Side-chain changes in a nanobody directed at a bacterial VapC toxin

The site considered here, on a VapC family toxin from a bacterial type II toxin-antitoxin system, posed a problem of mixed chemistry. Its largely helical surface placed alanines and leucines beside glutamates, so a binder had to cover nonpolar groups while accommodating carboxylates that are costly to strip of water. All structures and effects described here are a model's predictions and remain unverified by experiment.

Target sequence: MMILIDSNIIIYAASGKFPALVEWMAEQNLAVSAISVLEVLGYHKLHISEKKELENLFAQITVLYPGAEVFRLAIKLRQERRISIGDALIAATALNETIALATHNTVDFSWINGLEIIDPLKHEAH

Starting nanobody (VHH) sequence: QVQLVESGGGSVQAGGSLRLSCAASGSIRRFFYMGWFRQAPGKEREGVAALSVLSRSTYYADSVKGRFTVSLDNAKNTVYLQMNSLKPEDTALYYCAAVGRLVRLPLQPQNYDYWGQGTQVTVSA

The predicted pose of the binder on its target:
Amino acid sequence: MMILIDSNIIIYAASGKFPALVEWMAEQNLAVSAISVLEVLGYHKLHISEKKELENLFAQITVLYPGAEVFRLAIKLRQERRISIGDALIAATALNETIALATHNTVDFSWINGLEIIDPLKHEAH
Amino acid sequence: QVQLVESGGGSVQAGGSLRLSCAASGSIRRFFYMGWFRQAPGKEREGVAALSVLSRSTYYADSVKGRFTVSLDNAKNTVYLQMNSLKPEDTALYYCAAVGRLVRLPLQPQNYDYWGQGTQVTVSA
Repeated sequence: MMILIDSNIIIYAASGKFPALVEWMAEQNLAVSAISVLEVLGYHKLHISEKKELENLFAQITVLYPGAEVFRLAIKLRQERRISIGDALIAATALNETIALATHNTVDFSWINGLEIIDPLKHEAH
Repeated sequence: QVQLVESGGGSVQAGGSLRLSCAASGSIRRFFYMGWFRQAPGKEREGVAALSVLSRSTYYADSVKGRFTVSLDNAKNTVYLQMNSLKPEDTALYYCAAVGRLVRLPLQPQNYDYWGQGTQVTVSA
């Protein structure tokens, strides 16, 4: 079963602060939005060697590009509540694909009807 | 408290081959990189080969490219270094190491947090 991760999951995994997250990611069939690829690889202070490693990581997982349907869903989400363009597109991608969203920022997405949310960092706490 | 244990060292003649193994006491999936380092007498520890556990990217020192291959067996929780076409200058104490974060230079020893005790490789002319 495919699970969509947000940009922060990738950043947290790379930080070294969350070894259980890295292990969880290795066990899953992951997808990522092209918006998240843009956010991570487009960071202007990203070192070339870090970029190369992250490019190799993205090559191992499914990258989902938002189409017209994803934009329509994202527009609707932004009309319902204050949400960033990136988060709206990520949520809309998960909704359009009928897959769960893995995020640590569960509060930012929990109001969205029909969206299954997984916090891969929360298992250690409860 | 991950322990890394190297094995497979020994003596060979130049042109020979050896395969080093690094067994981890815990899951290697928690690491971002695992790598092989070596230290010859009177020299500083240097990077030989490294592998990104998640992406499977590999990194090699110029001196070993084409001769050495790093690989991973998740089922055995083990990282390998296949060393072919060995030269006397490859003689060193070889260490396995690991780190749980993305680093700029996966072949730099100062980036690694977990270390094995080392296994000796001796290559005679």

Residues are numbered sequentially along each chain, not by an antibody scheme. At the start, the binder's CDR1 stretched from the target's Pro19, Glu23 and Ala26 to its Ala14 and Glu53. CDR2 hydrogen-bonded to target Glu53 and Asn56, and CDR3 lay against target Ala14 and the stretch from His47 to Leu54. Each step tested a mutation of the binder against the working design, the best sequence up to that point.

The first step, Leu102→Phe in CDR3, seemed to hurt predicted binding. The leucine had packed against the target's Ala14, Glu50, Glu53 and Leu54, while its backbone hydrogen-bonded to that of Ala14. With phenylalanine, the binder could not be placed reliably on the toxin. A rigid ring may have been too broad for this space, and leucine was kept.

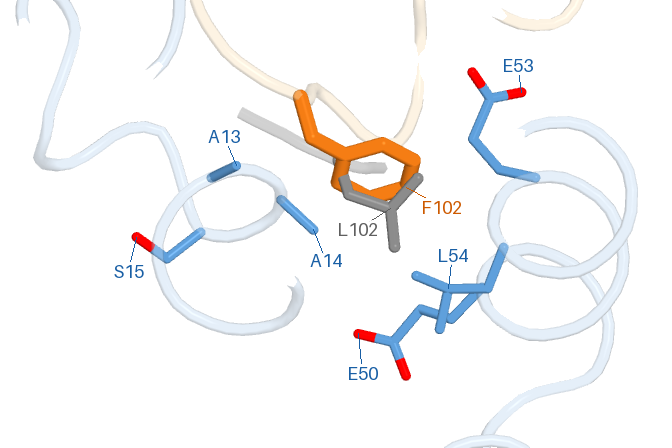
Leu102→Phe near target Ala14, Glu50, Glu53 and Leu54, with the old side chain in gray, the new one in orange and target residues in blue. Only one of the repeated predictions is pictured each time, with dashes for its possible hydrogen bonds; the description keeps to bonds found in a majority of the models.

Judged against the working design, Tyr33→Leu in CDR1 diminished predicted binding. Tyrosine had rested against the target's Glu53, whereas the leucine variant had no dependable binding geometry. A shorter, branched, wholly nonpolar side chain was plausibly a poorer neighbor for this glutamate than a flat phenol ring. Tyrosine stayed.

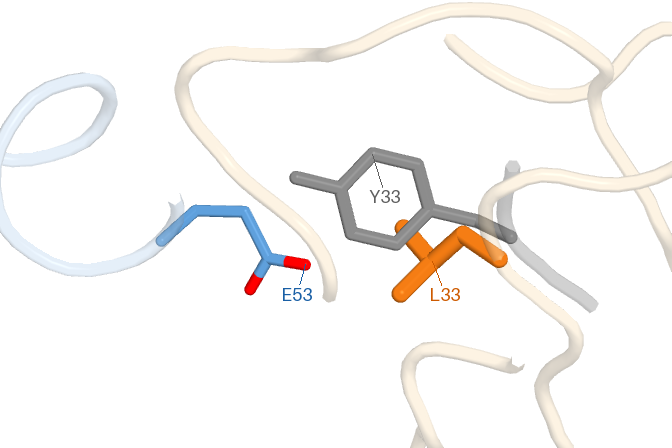
Tyr33→Leu beside target Glu53.

With Phe32→Trp, also in CDR1, the binder was predicted to hold the target much more tightly. Phenylalanine had touched the target's Ala14 and Glu53. Tryptophan kept these contacts, extended to target Ala13, Leu54 and Leu57, and formed a hydrogen bond to Glu53. The indole appeared to suit both sides of the site's chemistry, offering a wide nonpolar face and an NH donor. Elsewhere, binder Arg29 gained a backbone-to-backbone hydrogen bond with target Glu23, and the binder's own Leu54 lost contact with target Leu57. Trp32 entered the working design.

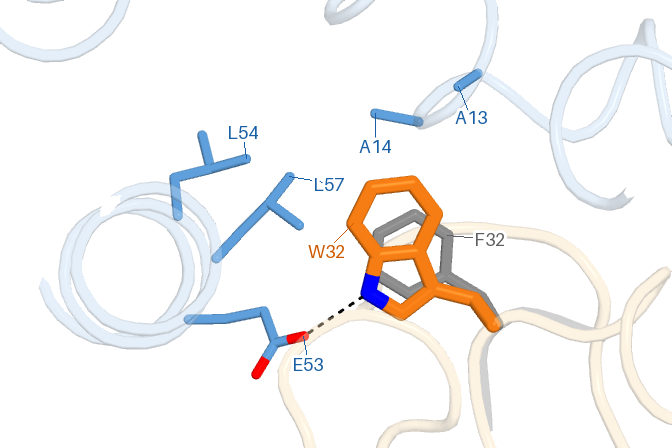
Phe32→Trp among target Ala13, Ala14, Glu53, Leu54 and Leu57.

Under Trp32→Lys, predicted binding was far worse. No convincing arrangement of the complex emerged to replace the one in which tryptophan covered the target's alanines and leucines. Although lysine could in principle pair with target Glu53, its narrow chain probably left that patch poorly filled and brought a charge into nonpolar surroundings. The mutation was discarded.

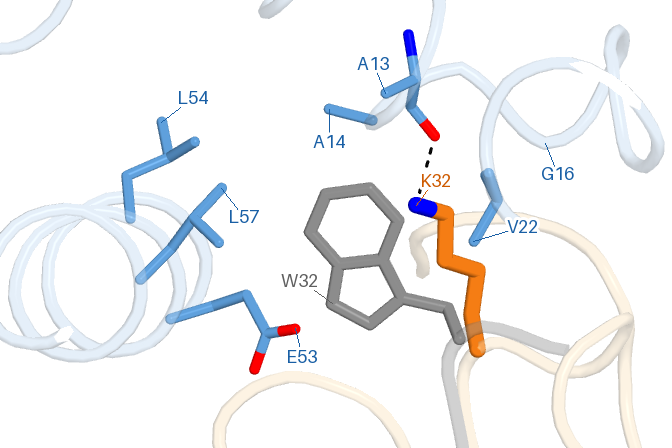
Trp32→Lys near target Ala13, Ala14, Glu53, Leu54 and Leu57.

Our calculations indicated that Trp32→Tyr strongly disfavored complex formation. Tyrosine preserved the hydrogen bond to target Glu53 and the packing against Ala13, Ala14 and Glu53, but it did not reach the target's Leu54 or Leu57. The neighboring binder residue, Tyr33, also lost its contact with Glu53. An aromatic donor was thus insufficient, which suggested that the size and shape of the indole mattered. Tryptophan was retained.

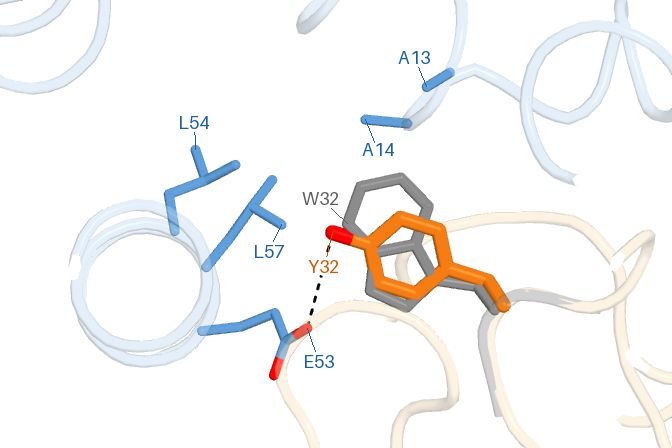
Trp32→Tyr with target Ala13, Ala14, Glu53, Leu54 and Leu57.

The complex bearing Gly100→Tyr in CDR3 was predicted to be tighter than that of the working design. Glycine had only grazed the target's Ala13, Gly16 and Val22, whereas tyrosine packed against Gly16 and Pro19. Exposed glycine backbone and proline rings are good partners for an aromatic face, a likely source of the gain. It came despite the loss of binder Trp32's contact with target Leu54 and of the salt bridge between binder Arg104 and target Glu50. Tyr100 was carried forward alongside Trp32.

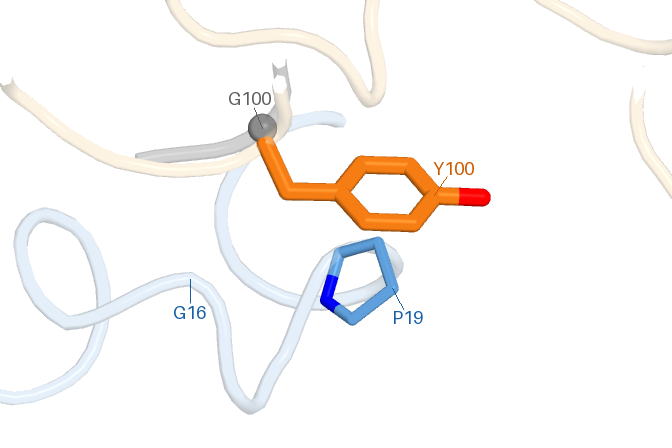
Gly100→Tyr next to target Gly16 and Pro19.

The next mutation, Trp32→Arg, seemed to hurt predicted binding severely. Tryptophan had been packing against target Ala13, Ala14, Glu53 and Leu57 and hydrogen-bonding to Glu53, but the arginine variant could not be positioned with any certainty. Guanidinium is flat and donates hydrogen bonds, yet it is charged and strongly hydrated, so it was presumably a poor cover for nonpolar surface. The working design was unchanged.

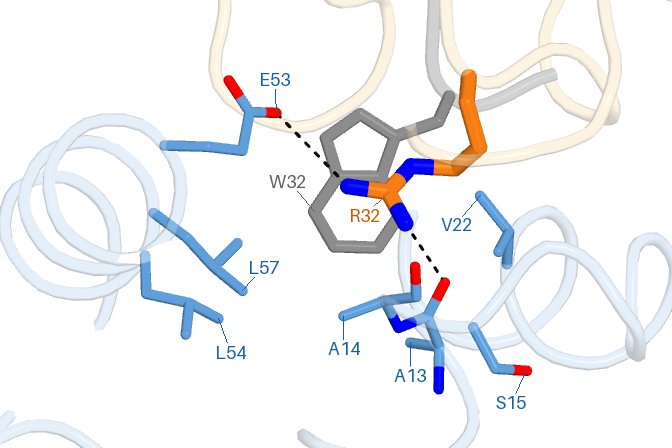
Trp32→Arg near target Ala13, Ala14, Glu53, Leu54 and Leu57.

Relative to the working design, Ser52→Asp in CDR2 greatly diminished computed binding. The serine had hydrogen-bonded to target Glu53, and no trustworthy complex was obtained with aspartate. The likely reason was that a hydroxyl donor had given way to a carboxylate, which would repel the glutamate. Serine was kept.

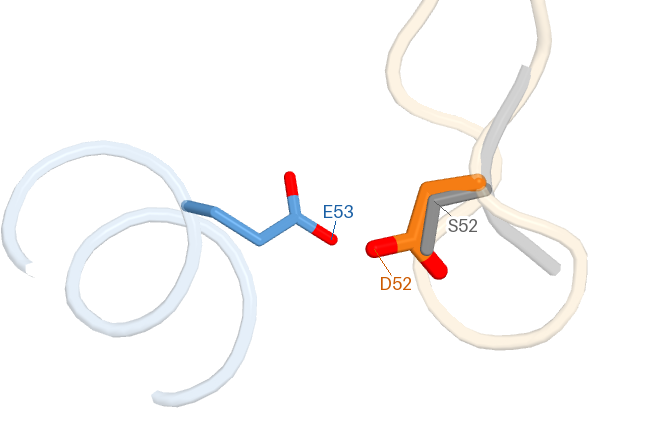
Ser52→Asp beside target Glu53, with the variant laid onto the earlier design's pose.

Carrying Leu102→Met, the binder was expected to bind about as before. Methionine reproduced leucine's packing against target Ala14, Glu50, Glu53 and Leu54, along with the backbone hydrogen bond to Ala14. Binder Leu54 regained target Leu57, and the salt bridge from binder Arg104 to target Glu50 returned, without net benefit. Taken with the phenylalanine result, this suggested room for a pliable, medium-sized hydrophobic chain but not for a ring. Leucine remained.

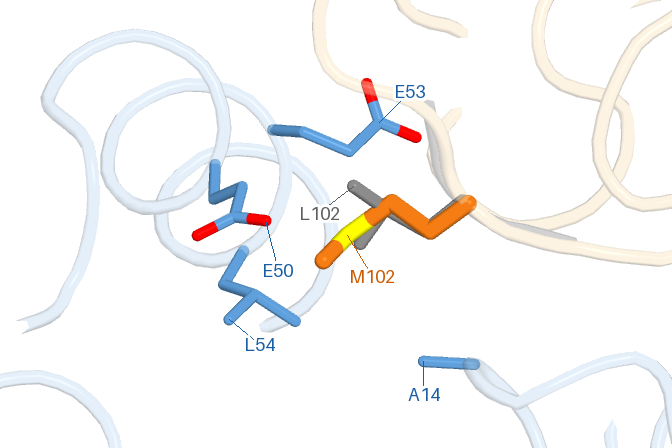
Leu102→Met among target Ala14, Glu50, Glu53 and Leu54.

Under Val53→Ile in CDR2, predicted binding was essentially unaffected. Neither side chain made lasting contact with the toxin, so the added methylene apparently had nothing to cover. Binder Arg104 again paired with target Glu50, to no evident advantage, and the mutation was not adopted.

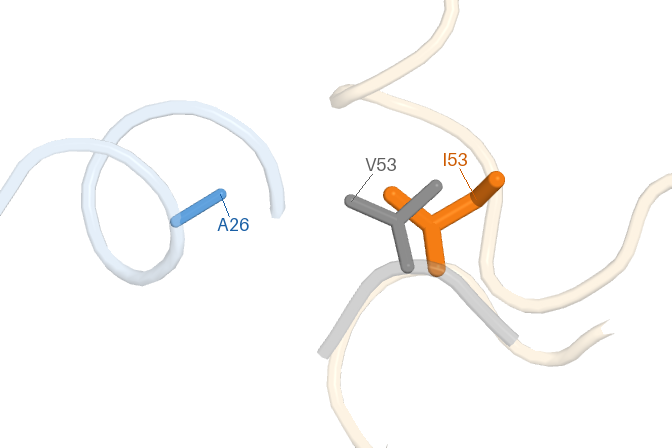
Val53→Ile with target Ala26.

Calculation indicated that Ser55→Asp, in the same loop, weighed heavily against complex formation. Aspartate kept serine's packing against target Asn56 and Leu57, but the hydrogen bond to target Glu53 was replaced by a close approach of negative charges. Binder Ser57 also lost its hydrogen bond to Glu53, and binder Leu54 drew away from target Val22. Repulsion probably unsettled the surrounding loop, and serine was retained.

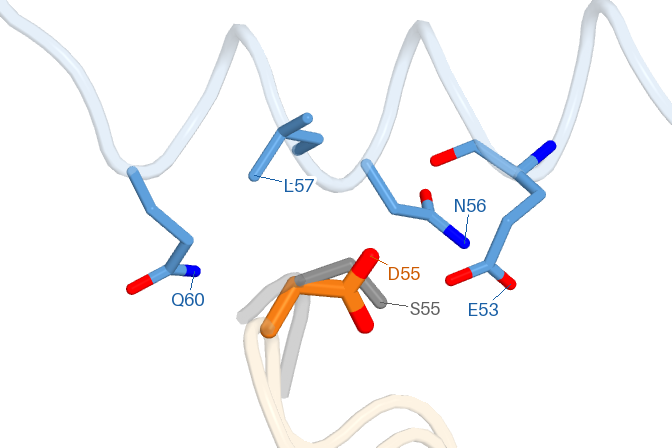
Ser55→Asp near target Glu53, Asn56, Leu57 and Gln60.

The complex bearing Tyr59→Ile, at the end of CDR2, was predicted to differ little in strength from that of the working design. Tyrosine's hydrogen bond to target Glu53 disappeared, and isoleucine found no regular partner. Binder Ser57 lost its bond to target Asn56, while Trp32 recovered target Leu54 and Arg104 its salt bridge to target Glu50. Either these changes offset one another or the tyrosine's bond contributed little. Tyr59 stayed in place.

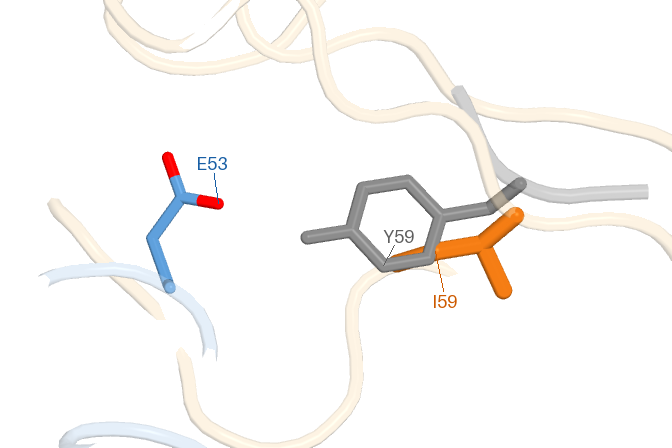
Tyr59→Ile with target Glu53.

Arg56→Lys in CDR2 seemed not to matter for predicted binding. Both residues lay against the target's Gln60, a contact that apparently did not require a guanidinium group. The salt bridge between binder Arg104 and target Glu50 reappeared here too, suggesting that it formed readily and counted for little. Arginine was kept.

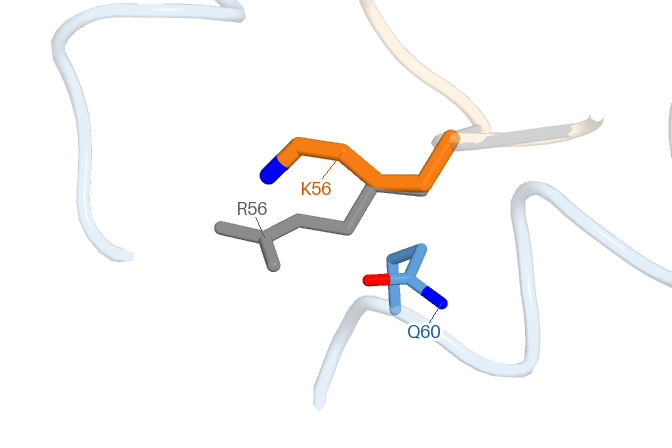
Arg56→Lys beside target Gln60.

Compared with the working design, Tyr100→Lys reduced predicted binding. Lysine still touched target Pro19 but gave up Gly16, and a new salt bridge between binder Arg30 and target Glu23 did not compensate. Like the original glycine, a slender chain seemed unable to cover this surface as a ring did. Tyrosine was retained.

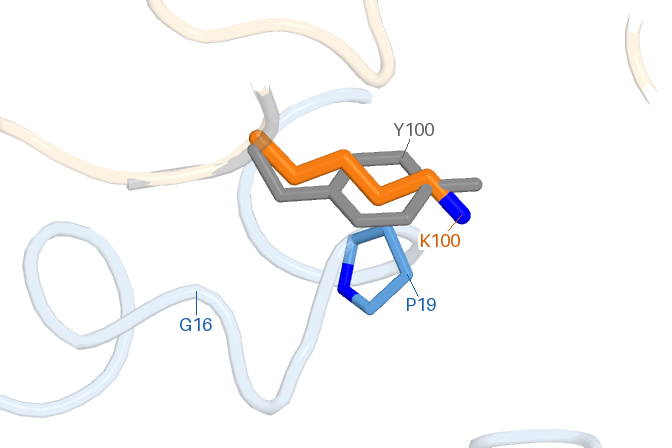
Tyr100→Lys next to target Gly16 and Pro19.

With Tyr33→Lys, the binder was predicted to hold the target more loosely. Lysine exchanged tyrosine's packing against target Glu53 for a salt bridge to it. Binder Arg30 gained contact with target Ala20 and an ion pair with Glu23, and Arg104 paired with target Glu50. However, binder Trp32 lost target Leu57, and binder Ser57 lost its hydrogen bond to Glu53. Since leucine had also fared worse here, the tyrosine ring may have helped to organize the side chains around the glutamate. The mutation was not kept.

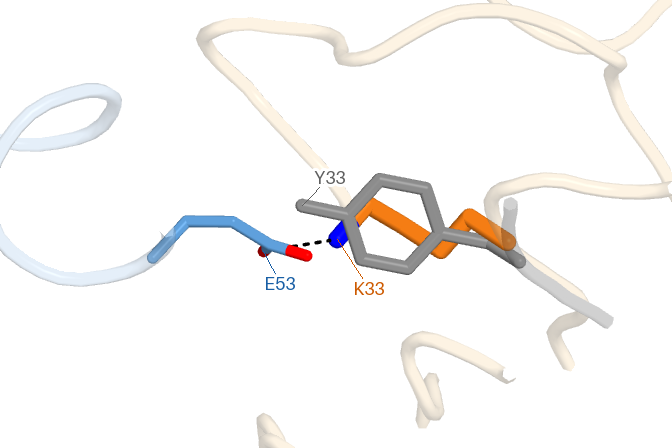
Tyr33→Lys beside target Glu53.

The best design overall was therefore Phe32→Trp/Gly100→Tyr, which had a confidently modelled interface and was predicted to bind far better than the starting nanobody.

Final sequence: QVQLVESGGGSVQAGGSLRLSCAASGSIRRFWYMGWFRQAPGKEREGVAALSVLSRSTYYADSVKGRFTVSLDNAKNTVYLQMNSLKPEDTALYYCAAVYRLVRLPLQPQNYDYWGQGTQVTVSA

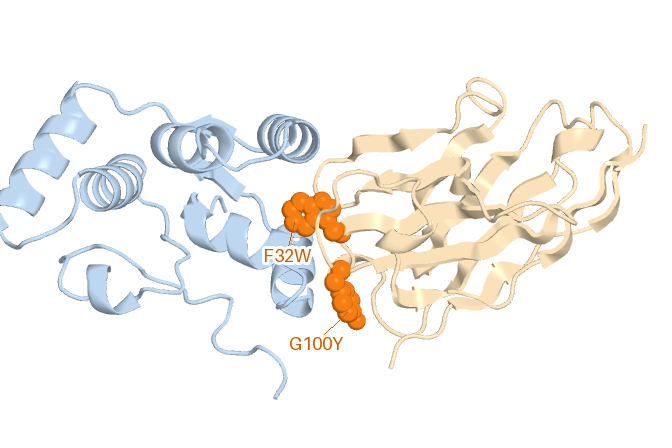
The final complex, with the target in pale blue, the binder in pale orange and the side chains of Phe32→Trp/Gly100→Tyr as orange spheres.

For this target, the predictions favored broad, uncharged side chains over the nonpolar patches and neutral donors around its Glu53. Binder position 32 was best served by tryptophan, which spanned target Ala13, Ala14 and Leu57 while hydrogen-bonding to Glu53. They also favored tyrosine at 100 against target Gly16 and Pro19, tyrosine at 33 against Glu53, leucine or methionine at 102, and serines at 52 and 55. Binder positions 53 and 56 tolerated conservative changes, and 59 could do without its hydroxyl. The changes to avoid were carboxylates near target Glu53, a phenyl ring at 102, and smaller or positively charged replacements for the aromatics at 32, 33 and 100, since added salt bridges did not make up for lost packing in these models.